Researcher: The target is a SLAP domain-containing protein from Bacillaceae, possibly one domain of it: MQQLQFEASWQKSLSAKDRDLIETIFNETRYSGDFPVVFSSIREAINYKKDLLITVLVHNFSSSPLTFENIRLVYLNGQDVLADYTFTLPALIIPPYTSMPWTLIFPEGSYTAATSPLKGRLEIHD

The starting minibinder is: MTRKEIEQILWNEFMFQIGVKLKKFKDLGEVFDYILSTKNKKVIKEIDKEFKKVVDEYYKKNQ

Folding the sequences together gives this model.
């Protein structure tokens, strides 16, 4: 049914603790609702370059591979837009019925200078 | 492909690679805490230099 997969560098380097955390989140969130693509939050941080790092489990609940080509992602808290950036990630291809963790980087200027951690949700917008 | 788009791809690979080199990271939280909290300008410069080098190589290869 829905599978959990890891991109090669994640597979090679992920600690047992973090693998267990991601597996737990997957087991709690692996059932689709009304949307073919859903993001489940894992972690957020602001790095030394002042980029906002959003780590999510990306769920592809559809029968088609998910790719990221000019895909606008918006990070929201209620109606408030916290971050907005358009992503092209040709190396990230998520097979049908597959969930994969990934860290998305919102560069300085693409997000509100709100303090972390904020509980937000990631959505695809047109 | 823009340099910013290349950075998105390579950061995911790079953060684990640099963690292995520094032998400091046990989990994802430690990677983020180290990146966020380090104040050693020498370490920051080295990380940034290595990351830019990897980005430059990828950019040239994919012209």
């Amino acid at each position: 049914m829905q599978q959990l997969q890891f991109e090669a560098s994640w597979q090679k380097s992920l600690s047992a603790k973090d693998r267990d955390l991601i597996e737990t989140i997957f087991n709690e969130t692996r059932y689709s609702g009304d949307f073919p693509v859903v993001f489940s939050s894992i972690r957020e941080a602001i790095n030394y370059k002042k980029d906002l790092l959003i780590t999510v489990l990306v769920h592809n609940f559809s029968s088609s591979p998910l790719t990221f080509e000019n895909i606008r992602l918006v990070y929201l808290n209620g109606q408030d837009v916290l971050a907005d950036y358009t992503f092209t990630l040709p190396a990230l291809i998520i097979p049908p019925y597959t969930s994969m963790p990934w860290t998305l980087i919102f560069p300085e200027g693409s997000y509100t200078a709100a303090t972390s951690p904020l509980k937000g949700r990631l959505e695809i917008h047109d | 492909m823009t340099r910013k788009e290349i950075e998105q791809i390579l950061w995911n690979e790079f953060m684990f690679q640099i963690g292995v080199k520094l032998k400091k990271f046990k989990d994802l939280g430690e990677v983020f805490d180290y990146i966020l909290s380090t104040k050693n300008k020498k370490v920051i410069k080295e990380i940034d230099k290595e990351f830019k080098k990897v980005v430059d190589e990828y950019y040239k290869k994919n012209q």

Modeller: All structures and binding outcomes here are computed predictions, not assay measurements.

Researcher: The first design changes the binder's W to Y at position 11, G to L at 19 and S to G at 37. Only W11 has steady contacts, with target Y48, L53 and I105. What is the predicted effect?

Modeller: Reduced binding, with no reliable placement on the target. A hydroxyl may suit that hydrophobic patch poorly, or the new glycine may loosen the second helix.

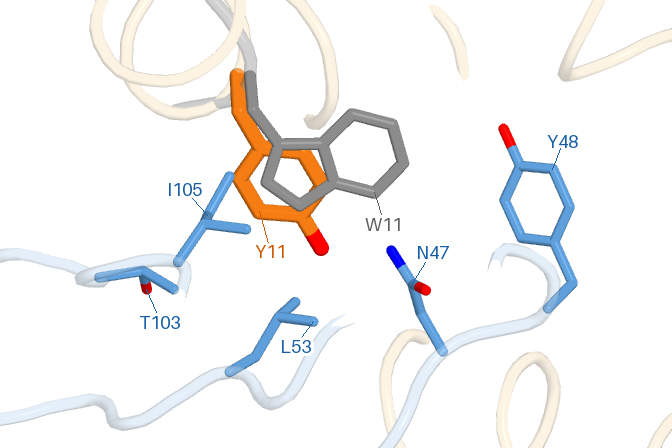
W to Y at position 11 near target Y48, L53 and I105, with the old side chain gray, the new orange and target residues blue. Here and below, any dashes link polar atoms that lie close in one sampled model; the text follows the consensus of the predictions, so the two can differ.

Researcher: From the start again, take W to R at position 11 and L to F at 28. Binder L28 rests against target W10 and D18. Is predicted binding worse?

Modeller: Yes, far worse, and the binding mode is uncertain. Burying arginine's charge among hydrophobic residues is a plausible cost.

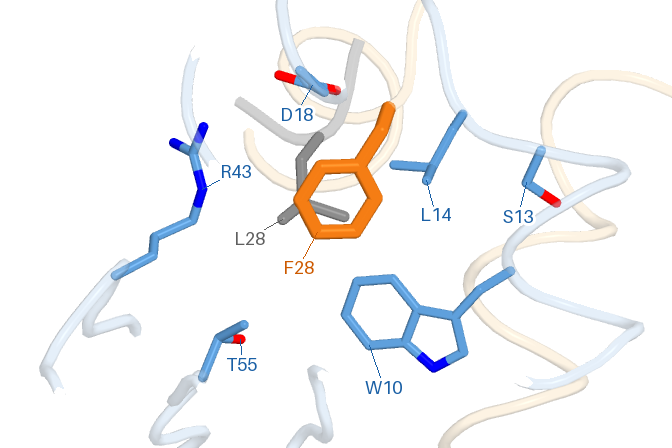
L to F at position 28, with target W10, L14 and D18.

Researcher: Say whether W to F at position 11, with V to M at 54, raises predicted binding. Binder V54 has no steady contact.

Modeller: It does, greatly, and this becomes the working design. F11 contacts target L53, T103 and I105, while M54 stays clear. Binder M15 reaches target T103, and binder D48 hydrogen-bonds to target Y48. A compact, nonpolar ring may seat better, though neither substitution is isolated.

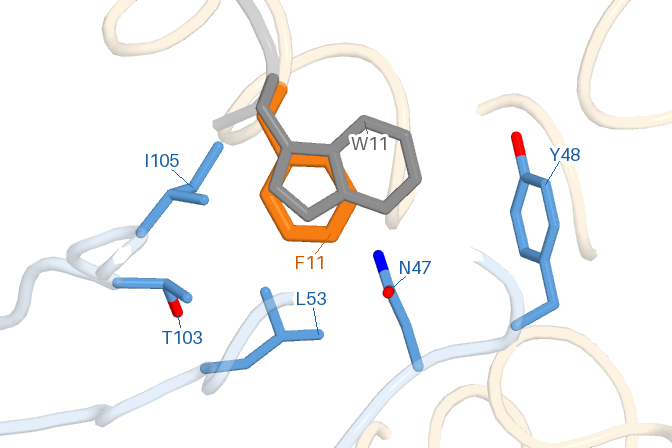
W to F at position 11, with target Y48, L53, T103 and I105.

Researcher: Next come K to Y at position 26, D to S at 27 and L to F at 28. Binder K26 grazes target S15 and D18, D27 hydrogen-bonds to S15, and L28 meets W10 and D18. What is the expected consequence?

Modeller: Weaker binding. S27 hydrogen-bonds to target D18 instead, and F28 adds target L14, I42 and R43, but binder M15 loses target T103. The bulkier ring may shift the binder.

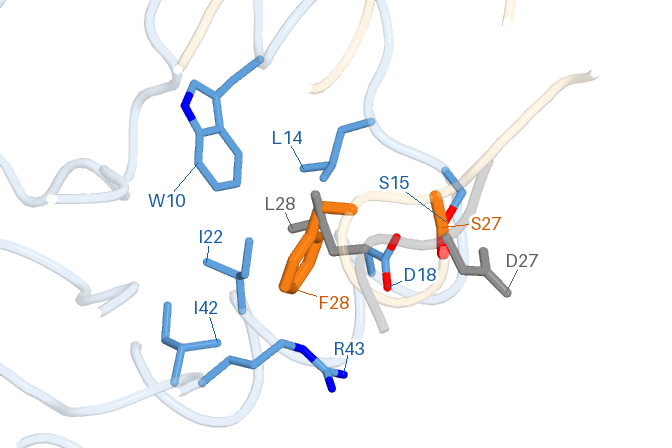
L to F at position 28 and D to S at 27, with target W10, S15, D18 and R43.

Researcher: Take I to V at position 9 and N to F at 12. Binder I9 touches target P90 and A91, and N12 hydrogen-bonds to target W10 and the T103 backbone. Is this predicted to bind worse than the working design?

Modeller: Yes, much worse, with no dependable structure for the complex. Phenylalanine cannot replace the amide's hydrogen bonds, which may be the main loss.

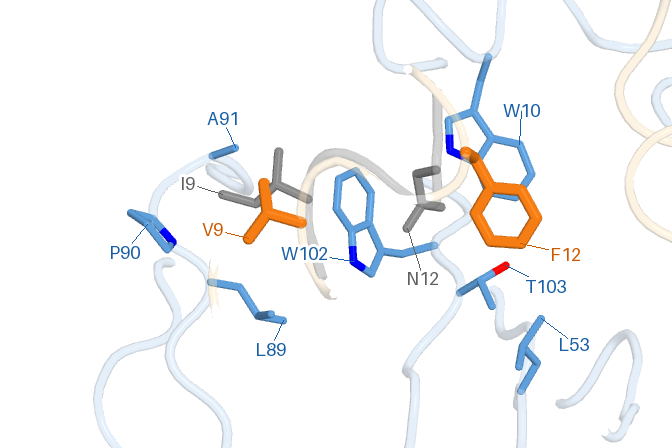
N to F at position 12 and I to V at 9, with target W10, P90 and T103.

Researcher: Do K to Q at position 4, K to I at 26 and I to F at 47 raise predicted binding? Binder K4 brushes target Y85, K26 brushes S15 and D18, and I47 leans on Y48.

Modeller: They lower it. Q4 skims target Y85 and P107, I26 has no steady contact, and F47 hardly reaches Y48. Binder M1 and I9 lose target P90 and A91 respectively, suggesting looser packing.

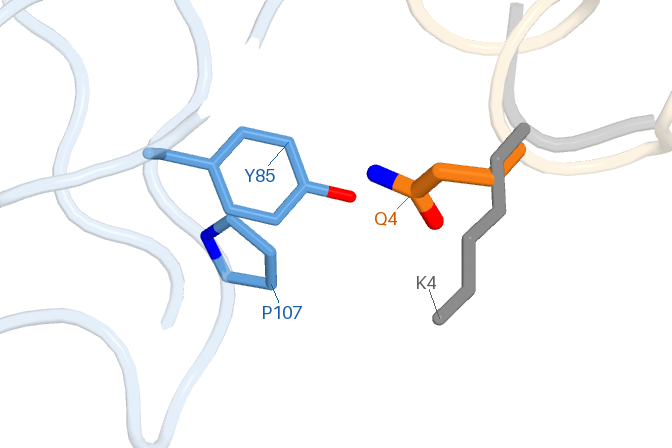
K to Q at position 4, with target Y85 and P107.

Researcher: Summarise the prediction for K to Y at position 4 and D to Q at 27, which lie by target Y85 and S15 respectively.

Modeller: Greatly reduced binding. No trustworthy arrangement emerges, so contacts cannot explain it.

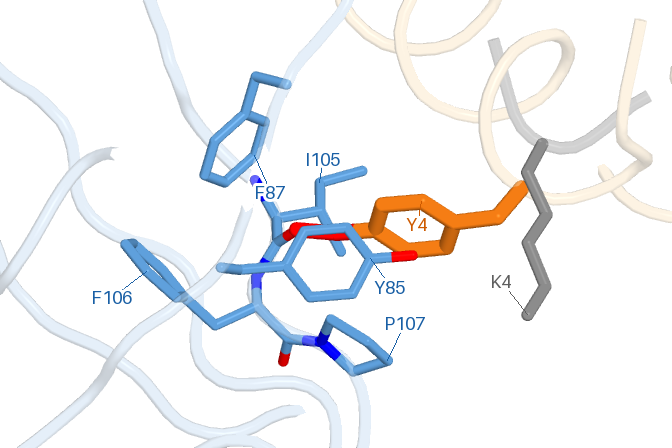
K to Y at position 4, with target Y85, F87 and P107.

Researcher: Consider Q to G at position 8 and E to S at 13. Binder Q8 lies against target F87, L89 and I105, hydrogen-bonding to the I105 backbone, and E13 touches target S9. Is binding expected to suffer?

Modeller: Yes, severely. G8 and S13 only graze target I105 and S9, and contacts with target T88, P90 and A91 disappear. Glycine probably both removes an anchor and weakens the first helix.

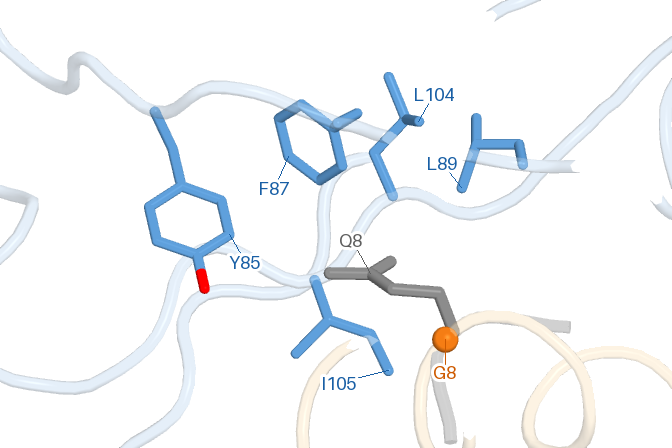
Q to G at position 8, with target F87, L89 and I105.

Researcher: Say whether N to I at position 12, L to S at 36 and I to V at 44 raise predicted binding. Binder N12 bonds to target W10 and T103, L36 shares a backbone hydrogen bond with target Y48, and I44 rests on Y48.

Modeller: They lower it sharply. S36 bonds to the target I46 backbone and V44 keeps Y48, but I12 merely touches W10. Losing the amide's bonds is again a likely cost.

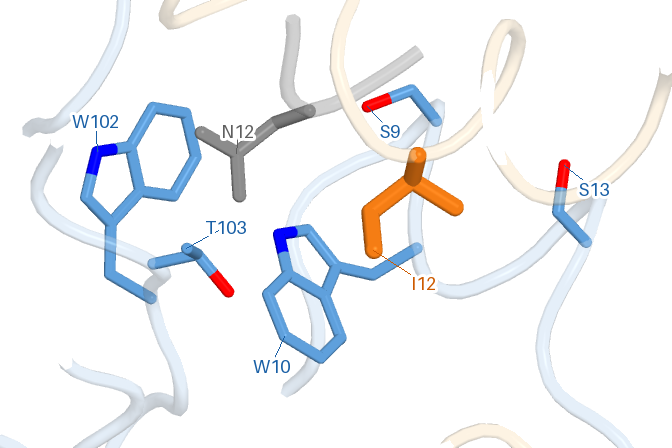
N to I at position 12, with target W10, W102 and T103.

Researcher: What is predicted for Q to F at position 8, N to S at 12 and E to Q at 13? The old residues' partners include target I105, T103 and S9 respectively.

Modeller: Much weaker binding, with no convincing placement. Both amides that bond to the target's backbone are gone, and serine may be too short to stand in.

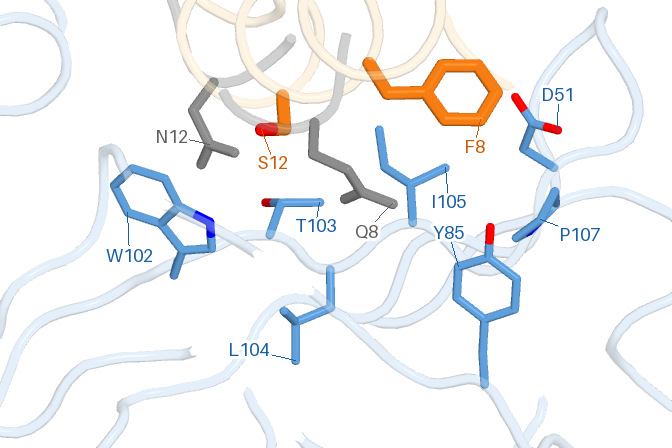
Q to F at position 8 and N to S at 12, with target Y85, T103 and I105.

Researcher: Is predicted binding worse after G to D at position 29 and I to Y at 44? Binder G29 grazes target R43, and I44 contacts target Y48.

Modeller: Yes, it is worse. D29 forms a salt bridge with R43 and Y44 keeps Y48, so the contacts leave the drop unexplained.

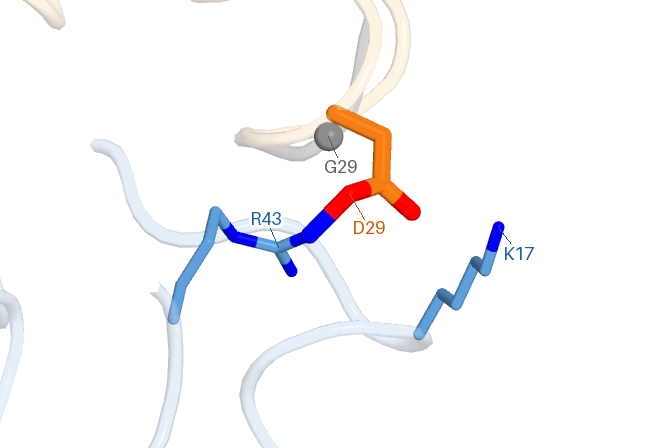
G to D at position 29, with target K17 and R43.

Researcher: Do Q to F at position 8, N to Q at 12 and I to V at 44 raise predicted binding? The old residues engage target I105, W10 and T103, and Y48 respectively.

Modeller: No, it falls steeply. Q12 and V44 preserve their contacts. F8 adds target Y85 but loses the I105 backbone bond, which extra packing may not repay.

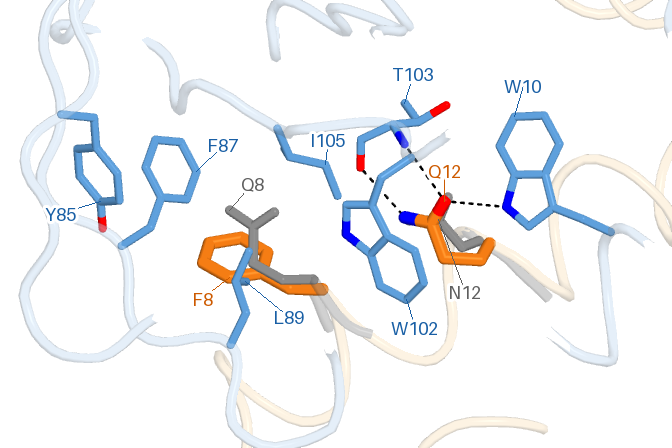
Q to F at position 8 and N to Q at 12, with target W10, Y85, T103 and I105.

Researcher: Summarise the prediction for E to R at position 5 and I to M at 47, which touch target T88 and Y48 respectively.

Modeller: Strongly reduced binding, with the binder's position unresolved. Either the charge reversal or the more flexible methionine could be responsible.

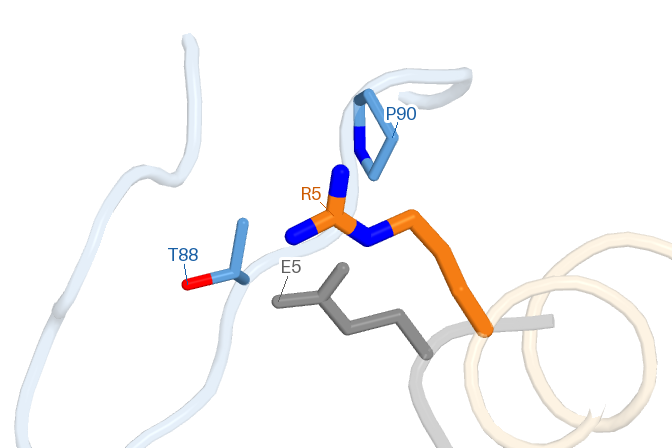
E to R at position 5, with target T88 and P90.

Researcher: Take I to Y at position 9 and I to F at 44. Binder I9 covers target P90 and A91, and I44 meets target Y48. Is predicted binding worse?

Modeller: Yes. Y9 bonds to target E7 and touches A91 and W102, but leaves P90. F44 keeps target Y48, while binder D48 trades its bond there for a salt bridge with target K49. The rings may fit less snugly.

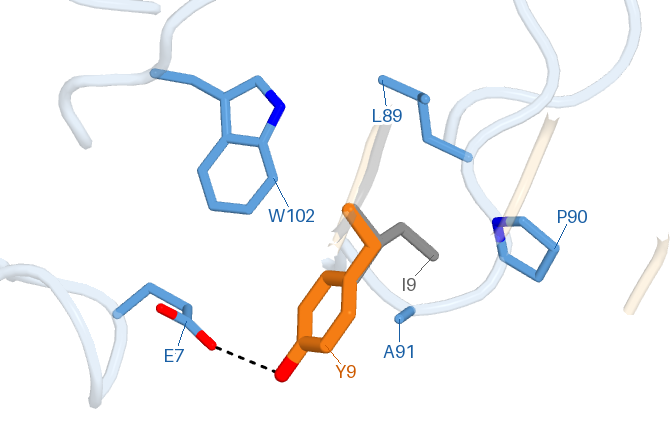
I to Y at position 9, with target E7, P90, A91 and W102.

Researcher: Say whether N to Q at position 12 and I to Q at 44 raise predicted binding. Binder N12 bonds to target W10 and T103, and I44 lies on target Y48.

Modeller: They do, giving a new working design. Q12 keeps both bonds, Q44 adds a hydrogen bond to Y48 through its backbone, and binder F32 reaches target T103. Adding a bond while keeping the amide's may explain the gain.

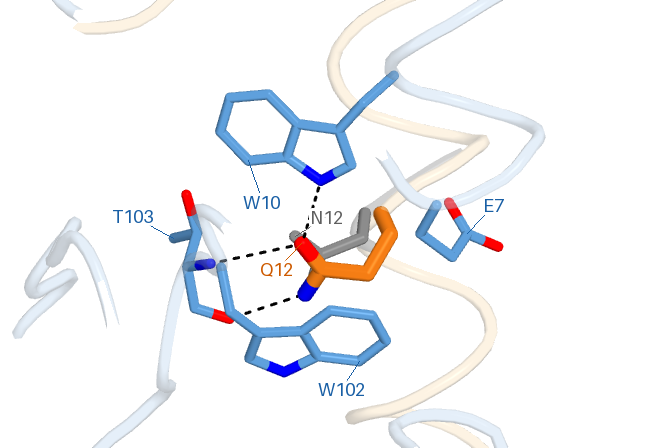
N to Q at position 12, with target W10, W102 and T103.

Researcher: What is predicted for M to K at position 15, V to K at 20 and Y to E at 34? Only binder M15 has steady contacts, with target W10 and T103.

Modeller: Enhanced binding, so these are kept. K15 retains only W10, K20 and E34 stay off the target, and binder Q12 gains a backbone hydrogen bond to target S9. Charged side chains may suit exposed positions, but the contacts do not settle the cause.

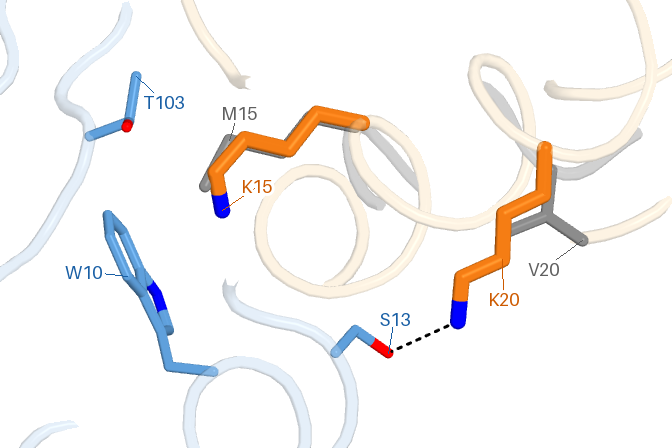
M to K at position 15 and V to K at 20, with target W10, S13 and T103.

Researcher: Which design is best overall?

Modeller: That last one, predicted to bind far better than the start, with a confidently modelled interface: MTRKEIEQILFQEFKFQIGKKLKKFKDLGEVFDEILSTKNKKVQKEIDKEFKKMVDEYYKKNQ

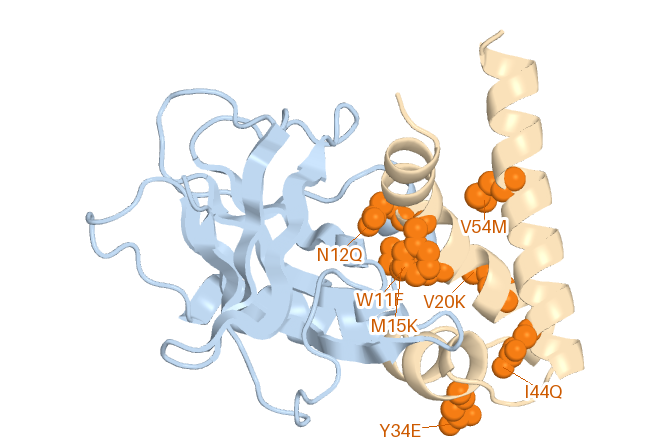
The final complex, with the target pale blue, the binder pale orange and side chains that differ from the start as orange spheres.

Researcher: What does this target want from a binder?

Modeller: The predictions favor amides on the first helix: glutamine at 8 for the target's I105 backbone, and glutamine or asparagine at 12 for its W10 and T103. Around these they favor hydrophobic packing, with binder I9 on target P90 and A91, F11 on L53 and I105, F16 and L28 on W10, and F32 on A45 and L53. Binder Q44, I47 and D48 surround target Y48.

They disfavor losing either amide, tyrosine or arginine at 11, and aromatic rings at 9, 28, 44 or 47. Substitutions always come in groups here, so each preference is an inference.